# Mutating a nanobody against an addiction module protein

The target is an addiction module protein from Lysobacter: MSYFNTLPNAADPHLLTAIIRTAKEECEHATWEELEPVLAEAWEDLRGADEPSWDLVVDEIQQASLATARNEPN

The starting nanobody, numbered straight along the chain rather than by an antibody scheme: QVQLQESGGGSVQAGGSLKLSCAASGRGFRLYNMGWFRQAPGQDREFVATIRILGITNYADSVKGRFTISRDNAKNTGYLQMNSLKPEDTAVYYCAAYRRDAETREVILDYWGQGTQVTVSS

Backbone model:
């Protein structure tokens, strides 16, 4: 329980929203495999030191980015 | 394989302005960080400005407030607007498209243009 509650609250809401928006836009032009390292670079560059690393958020970001418009944005 | 070609260089008097363009060809330019670097005679190539996938920009202190980097992904083109030019800005300006490893921050892939000369006279 605490892992999931910590993870979303630790991320910067503006960064998370921007990453997901960018991923949705770019998935029409690139595969997730091409895009994921680019998003990882951006996340690690911009997150705060006490925010979760890419490895801890990537699955949730991928899921949110592949969701339909009805799941956008939280 | 991204190919880059700079344009817009030239000679201008101090206080003047120039706008450089970087035309890209090849797949995926919009996924790369784009940057401008410069090299004056007898000096190492130095960072000028970068714009990243999320639109985040960074500038060298020496150009901050005078130069503006931008990009138009639909046209596969990056730009550097240079205002209030000084003789110290005289250099060959290079456009680069690059990526860094998320963990090590090291550049792992980079493509460079041939450079365009900017000359600022007193």
């Amino acid at each position: 329980m605490s892992y999931f509650n910590t993870l979303p609250n630790a991320a910067d809401p503006h960064l998370l929203t921007a990453i997901i928006r960018t991923a949705k836009e770019e998935c029409e032009h690139a595969t997730w495999e091409e895009l994921e390292p680019v998003l990882a670079e951006a996340w690690e560059d911009l997150r705060g030191a006490d925010e979760p690393s890419w490895d801890l958020v990537v699955d949730e970001i991928q899921q949110a980015s592949l969701a339909t418009a009805r799941n956008e944005p939280n | 394989q991204v190919q880059l070609q700079e344009s817009g260089g030239g000679s201008v008097q101090a206080g003047g302005s120039l706008k450089l363009s970087c035309a890209a060809s090849g797949r995926g330019f919009r996924l790369y960080n784009m940057g401008w670097f410069r090299q004056a005679p007898g000096q190492d190539r130095e960072f000028v400005a970068t714009i990243r996938i999320l639109g985040i920009t960074n500038y060298a202190d020496s150009v901050k407030g005078r130069f503006t980097i931008s990009r138009d992904n639909a046209k596969n083109t990056g730009y550097l607007q240079m205002n209030s030019l000084k003789p110290e800005d005289t250099a060959v300006y290079y456009c680069a498209a690059y990526r860094r490893d998320a963990e090590t921050r090291e550049v792992i892939l980079d493509y460079w243009g041939q450079g365009t000369q900017v000359t600022v006279s007193s």

All structures and binding changes here are computed predictions, not laboratory measurements.

Variant 1. The binder mutations are R27Y and R100Y, and the predicted hold on the target is looser. In the baseline, here the starting design, R27 in CDR1 forms a salt bridge with target E34, while R100 in CDR3 bridges to target E41 and D45. Tyrosine cannot supply either positive charge, a plausible cause, but the variant has no reliable pose to inspect.

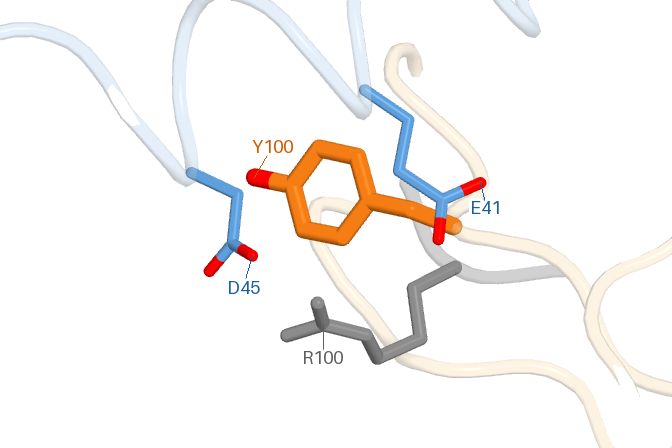
R100Y overlaid on the earlier pose near target E41 and D45, with the old side chain gray, the new one orange and target residues blue. Only one of the repeated predictions is pictured each time, with dashes for its possible hydrogen bonds; the description keeps to bonds found in a majority of the models.

Variant 2. With I53F and R105G, the predicted result is a loss relative to the baseline. Binder I53 in CDR2 rests against target T22 and V38, and R105 in CDR3 engages the backbone of target E44 and the charge of D45. The variant's placement is uncertain, so a bulky ring and a missing arginine both remain suspects.

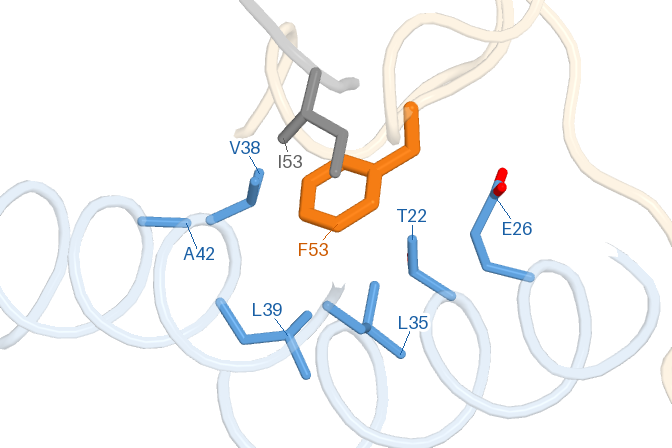
I53F with target T22, L35, V38 and A42.

Variant 3. Swapping in R27D, L54N and R100F is expected to leave a weaker binder. Two salt-bridging arginines go, and polar asparagine replaces a CDR2 leucine that sits among target A18, I19, T22 and A42. Each change looks chemically unsuitable, but without a dependable pose none can be singled out.

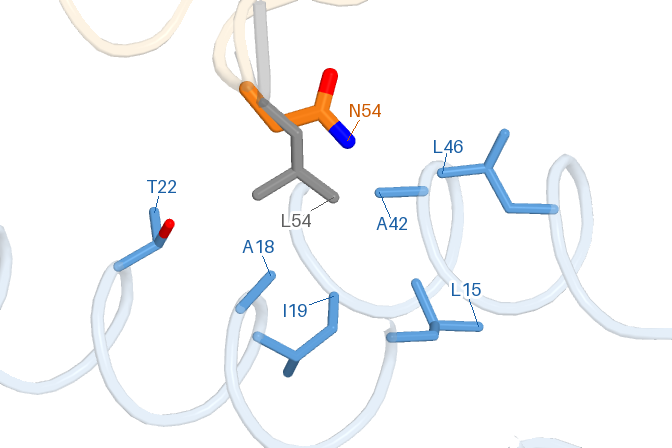
L54N overlaid on the earlier pose near target A18, I19, T22 and A42.

Variant 4. Predicted binding after N33H and R100H is worse than that of the baseline. Both original residues engage target E41, with N33 in CDR1 doing so through a hydrogen bond. Histidine is mostly uncharged at neutral pH and may be a poor partner for this acidic patch, although the new contacts cannot be established.

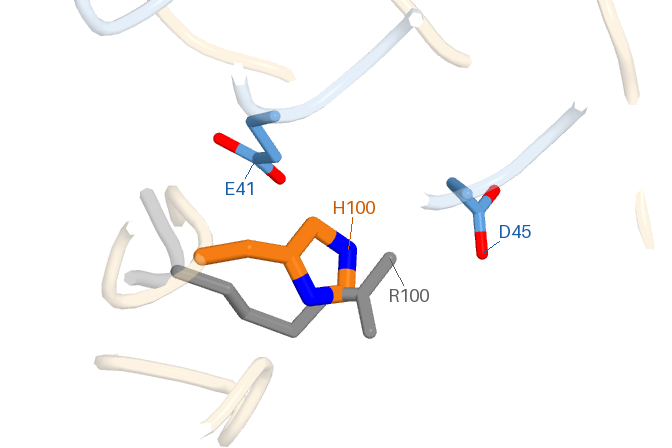
R100H overlaid on the earlier pose near target E41 and D45.

Variant 5. The computed consequence of L31I and R105Y is weakened binding. Binder L31 in CDR1 lies against target E26 and V38. Isoleucine branches closer to the backbone and may fit differently, while tyrosine at 105 gives up the charge that pairs with target D45. Again, no trustworthy pose emerges.

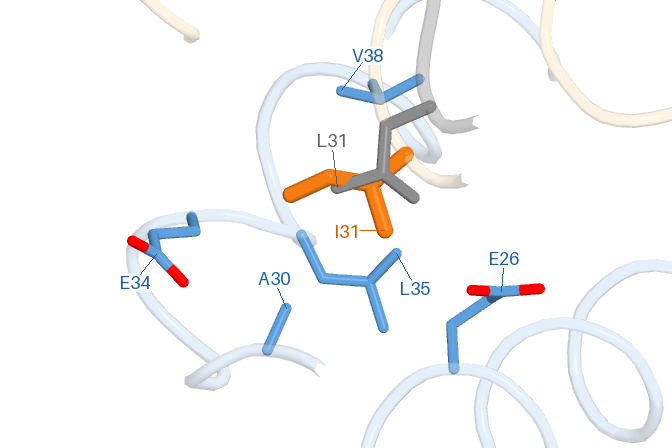
L31I with target E26, E34, L35 and V38.

Variant 6. With R100K and E103G in place, the binder is predicted to outperform the baseline. K100 keeps its backbone hydrogen bond and close contact with target E41, but loses the arginine's salt bridges. Neighboring binder R99 now bridges to E41 and hydrogen-bonds to the backbone of target P37. Position 103 makes no lasting contact before or after. The gain may come from this rearrangement of CDR3, and both mutations enter the baseline.

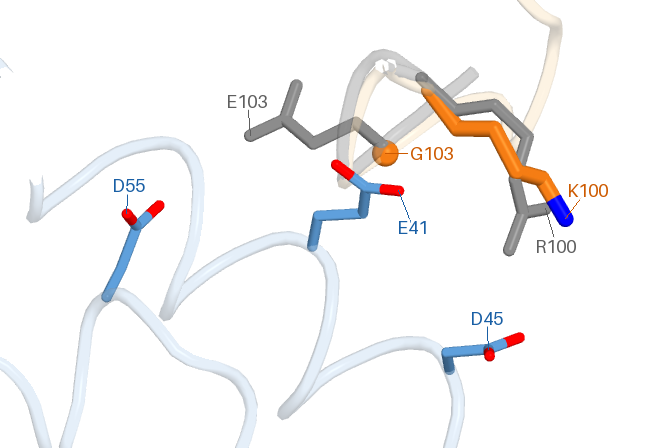
R100K and E103G with target E41, D45 and D55.

Variant 7. The mutations are L31F, L54R and R99S, and the predicted hold is far looser. Phenylalanine enlarges a residue that only grazes the target, arginine brings charge to the largely nonpolar patch around target I19 and A42, and serine is too short to replace R99 at target P37, V38 and E41. With no credible pose, their effects cannot be separated.

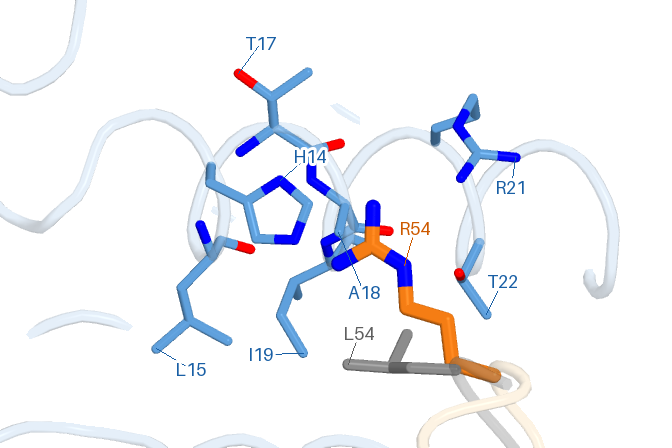
L54R overlaid on the earlier pose near target A18, I19, R21 and T22.

Variant 8. For I56W alone, the predicted result is a loss relative to the baseline. Both isoleucine and tryptophan at this CDR2 position contact target L46, but the binder shifts on the target. In this setting, the larger ring may be accommodated only by disturbing the rest of the interface.

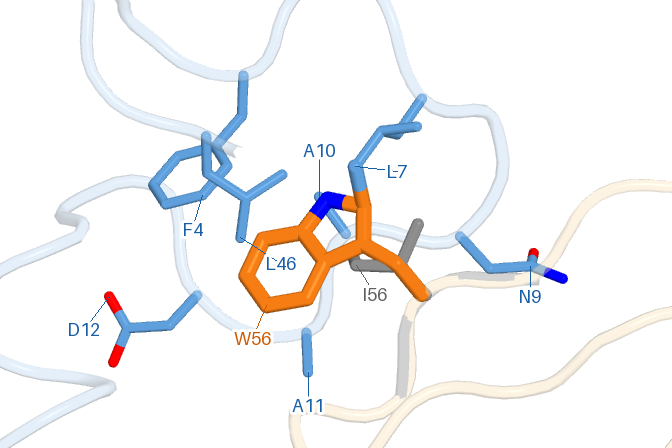
I56W, with the old binder overlaid on the new pose, near target A10, A11, D12 and L46.

Variant 9. Swapping in R52I is expected to make a stronger binder. This CDR2 position trades a salt bridge with target D45 for a glancing contact with L46. Binder L54 gains contact with target A18, while I56 loosens its contact with L46. The mutation may let CDR2 settle better on the nonpolar surface, and it shows that a salt bridge is not always worth keeping. R52I joins the baseline.

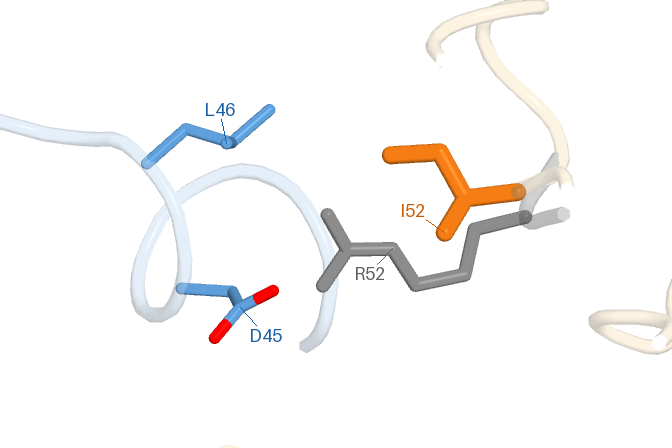
R52I with target D45 and L46.

Variant 10. Predicted binding after I56M and A102K is better than that of the baseline. Flexible methionine restores firm contact with target L46. In CDR3, K102 keeps alanine's contacts with target A40 and E44 and reaches far enough to form a salt bridge with D55. Either could account for the gain, and both are carried forward.

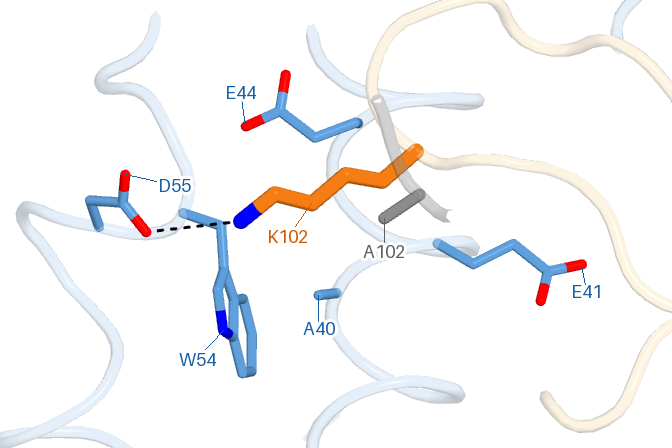
A102K with target A40, E44, W54 and D55.

Variant 11. The computed consequence of R30K, L31I and L54F is greatly weakened binding. In the baseline, R30 in CDR1 bridges to target E26 and lies against H29, L31 contacts target A30, and L54 fills its nonpolar patch while making a backbone hydrogen bond with target R21. These substitutions preserve chemical class, so shape may matter, but the pose is too uncertain to show where.

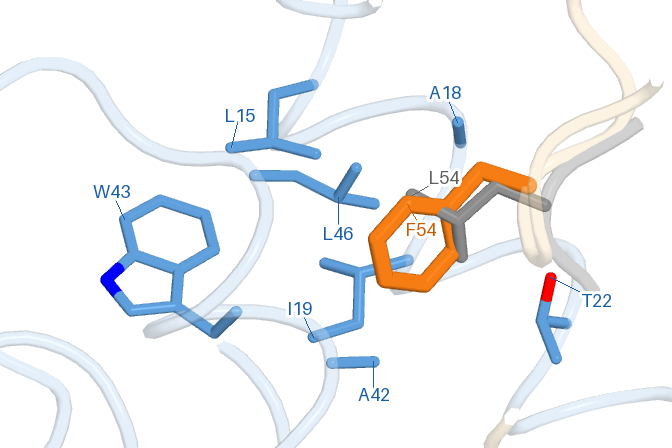
L54F with target A18, I19, T22 and A42.

Variant 12. With R30L and L31Y in place, the binder is predicted to fall far below the baseline. Leucine cannot form a salt bridge with target E26, and tyrosine puts a large ring where L31 meets the target's loop residue A30. Lost charge or crowding could be responsible, as the variant cannot be placed reliably.

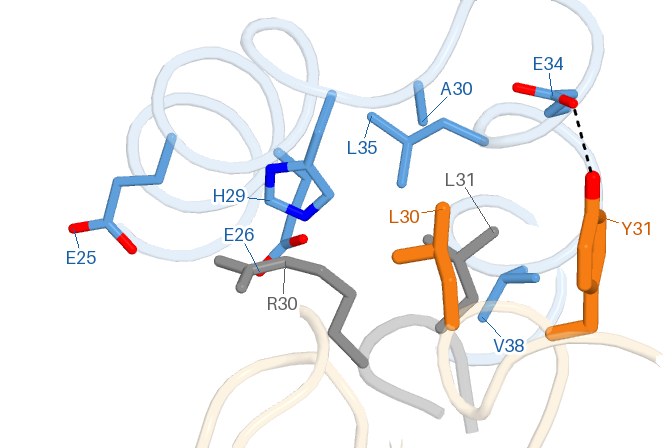
R30L and L31Y with target E26, H29, A30 and E34.

Variant 13. The mutations are M34V and G103E, and the predicted hold is about the same. Neither binder position, in CDR1 and CDR3 respectively, touches the target consistently before or after. Restoring E103 at no evident cost hints that R100K mattered more in variant 6. The baseline is unchanged.

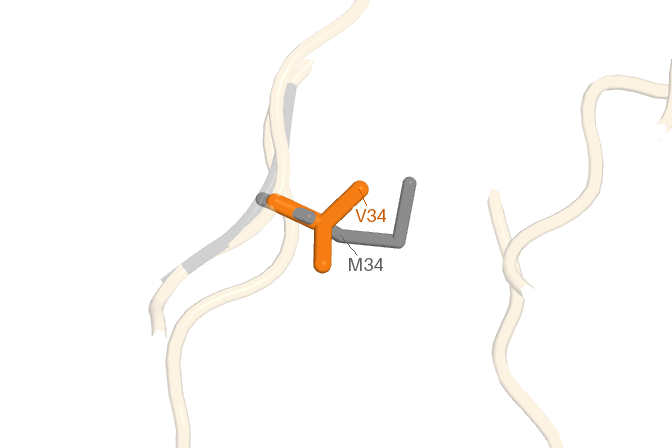
M34V, with no target residue close enough to draw.

Variant 14. For M56W, T57P and G103E, the predicted result is a gain over the baseline. W56 keeps the contact with target L46 and extends across H14, L15 and A18. Positions 57 and 103 make no stable contact, and binder R105 now sits near the like-charged target R47. Tryptophan fares differently here than in variant 8, perhaps because I52 makes room or the adjacent proline shapes CDR2. No variant isolates the cause, and all three mutations are carried forward.

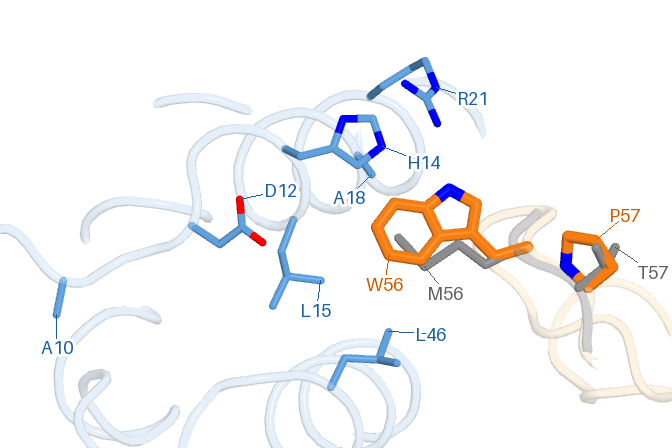
M56W and T57P with target H14, L15, A18 and L46.

Variant 15. Swapping in M34V and Y59L is expected to leave an equally good binder. Like position 34, binder position 59 in CDR2 has no persistent target contact with either side chain, which fits the lack of effect. Neither mutation is kept.

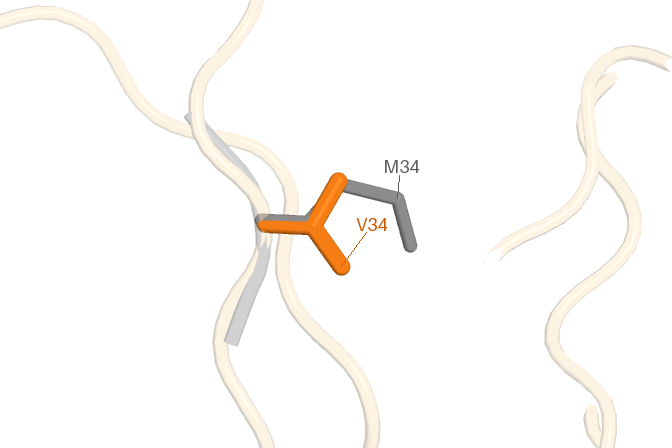
M34V, with the old binder overlaid on the new pose and no target residue close enough to draw.

Variant 16. Predicted binding after Y59L and R105G is on par with that of the baseline. Position 59 again stays out of contact. Glycine at 105 gives up the hydrogen bond to the backbone of target E44, but also removes the positive charge near target R47, and these effects may cancel. R105 thus seems dispensable here, which casts some suspicion on I53F in variant 2, although that baseline differed. The current baseline stands.

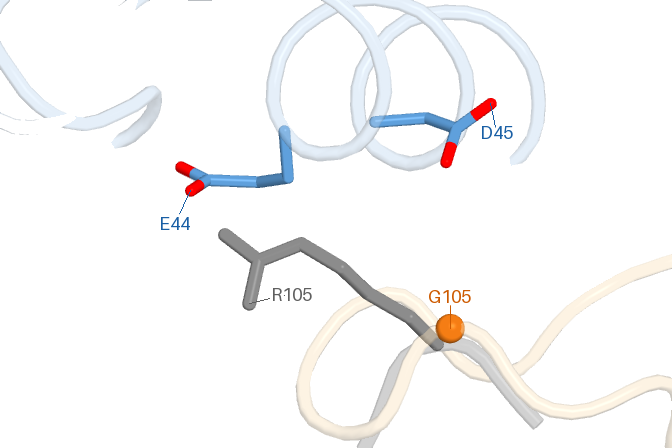
R105G with target E44 and D45.

Variant 17. The computed consequence of R30E and R105K is weakened binding. E30 still touches target E26, but repulsion replaces the salt bridge, and the contacts with H29 disappear. Binder L31 moves from target A30 to E34, L35 and V38, while K105 lies against target E44 and D45. Since even glycine is tolerated at 105, the charge reversal is the likelier cause.

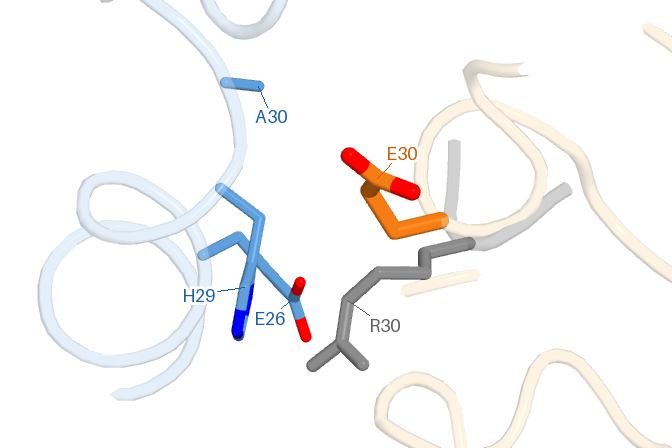
R30E with target E26, H29 and A30.

The best design is variant 14, which carries R52I, I56W, T57P, R100K and A102K relative to the start. It is predicted to bind far better, with a confidently modelled interface.

Its sequence is: QVQLQESGGGSVQAGGSLKLSCAASGRGFRLYNMGWFRQAPGQDREFVATIIILGWPNYADSVKGRFTISRDNAKNTGYLQMNSLKPEDTAVYYCAAYRKDKETREVILDYWGQGTQVTVSS

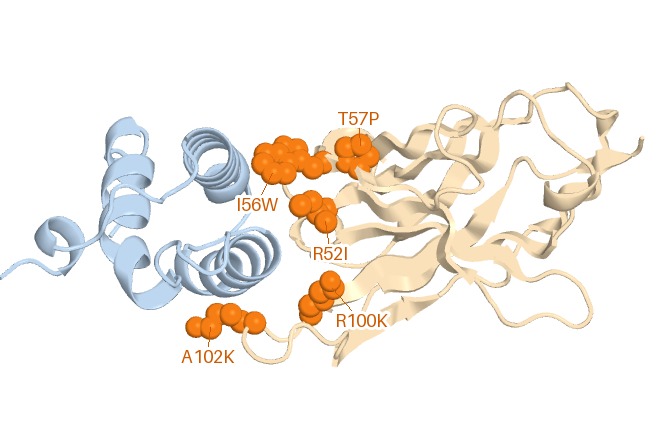
The final complex, with the target pale blue, the binder pale orange and the side chains that differ from the start as orange spheres.

The predictions favor a binder that meets this mostly helical target with a nonpolar CDR2 flanked by positive charges. In CDR2, I53 covers target V38, L54 fits among A18, I19, T22 and A42, and W56 spans H14, L15, A18 and L46. Tryptophan is favored only in the later setting that includes I52 and P57, and isoleucine at 52 is preferred to arginine despite the lost salt bridge.

The target's acidic residues call for long, basic side chains. In the final model, binder R99 pairs with target E41, K100 with D45, K102 with D55 and R30 with E26. Binder N33 adds a hydrogen bond to E41, and L31 rests on target A30. Binder positions 34, 59, 103 and, in the final setting, 105 appear tolerant of the substitutions tried.

The predictions argue against a negative charge facing target E26, against losing the positive charge at binder 99 or 100, and against replacing R30, L31, N33, I53 or L54. Those warnings all come from combined mutations, so they are less certain for any single position.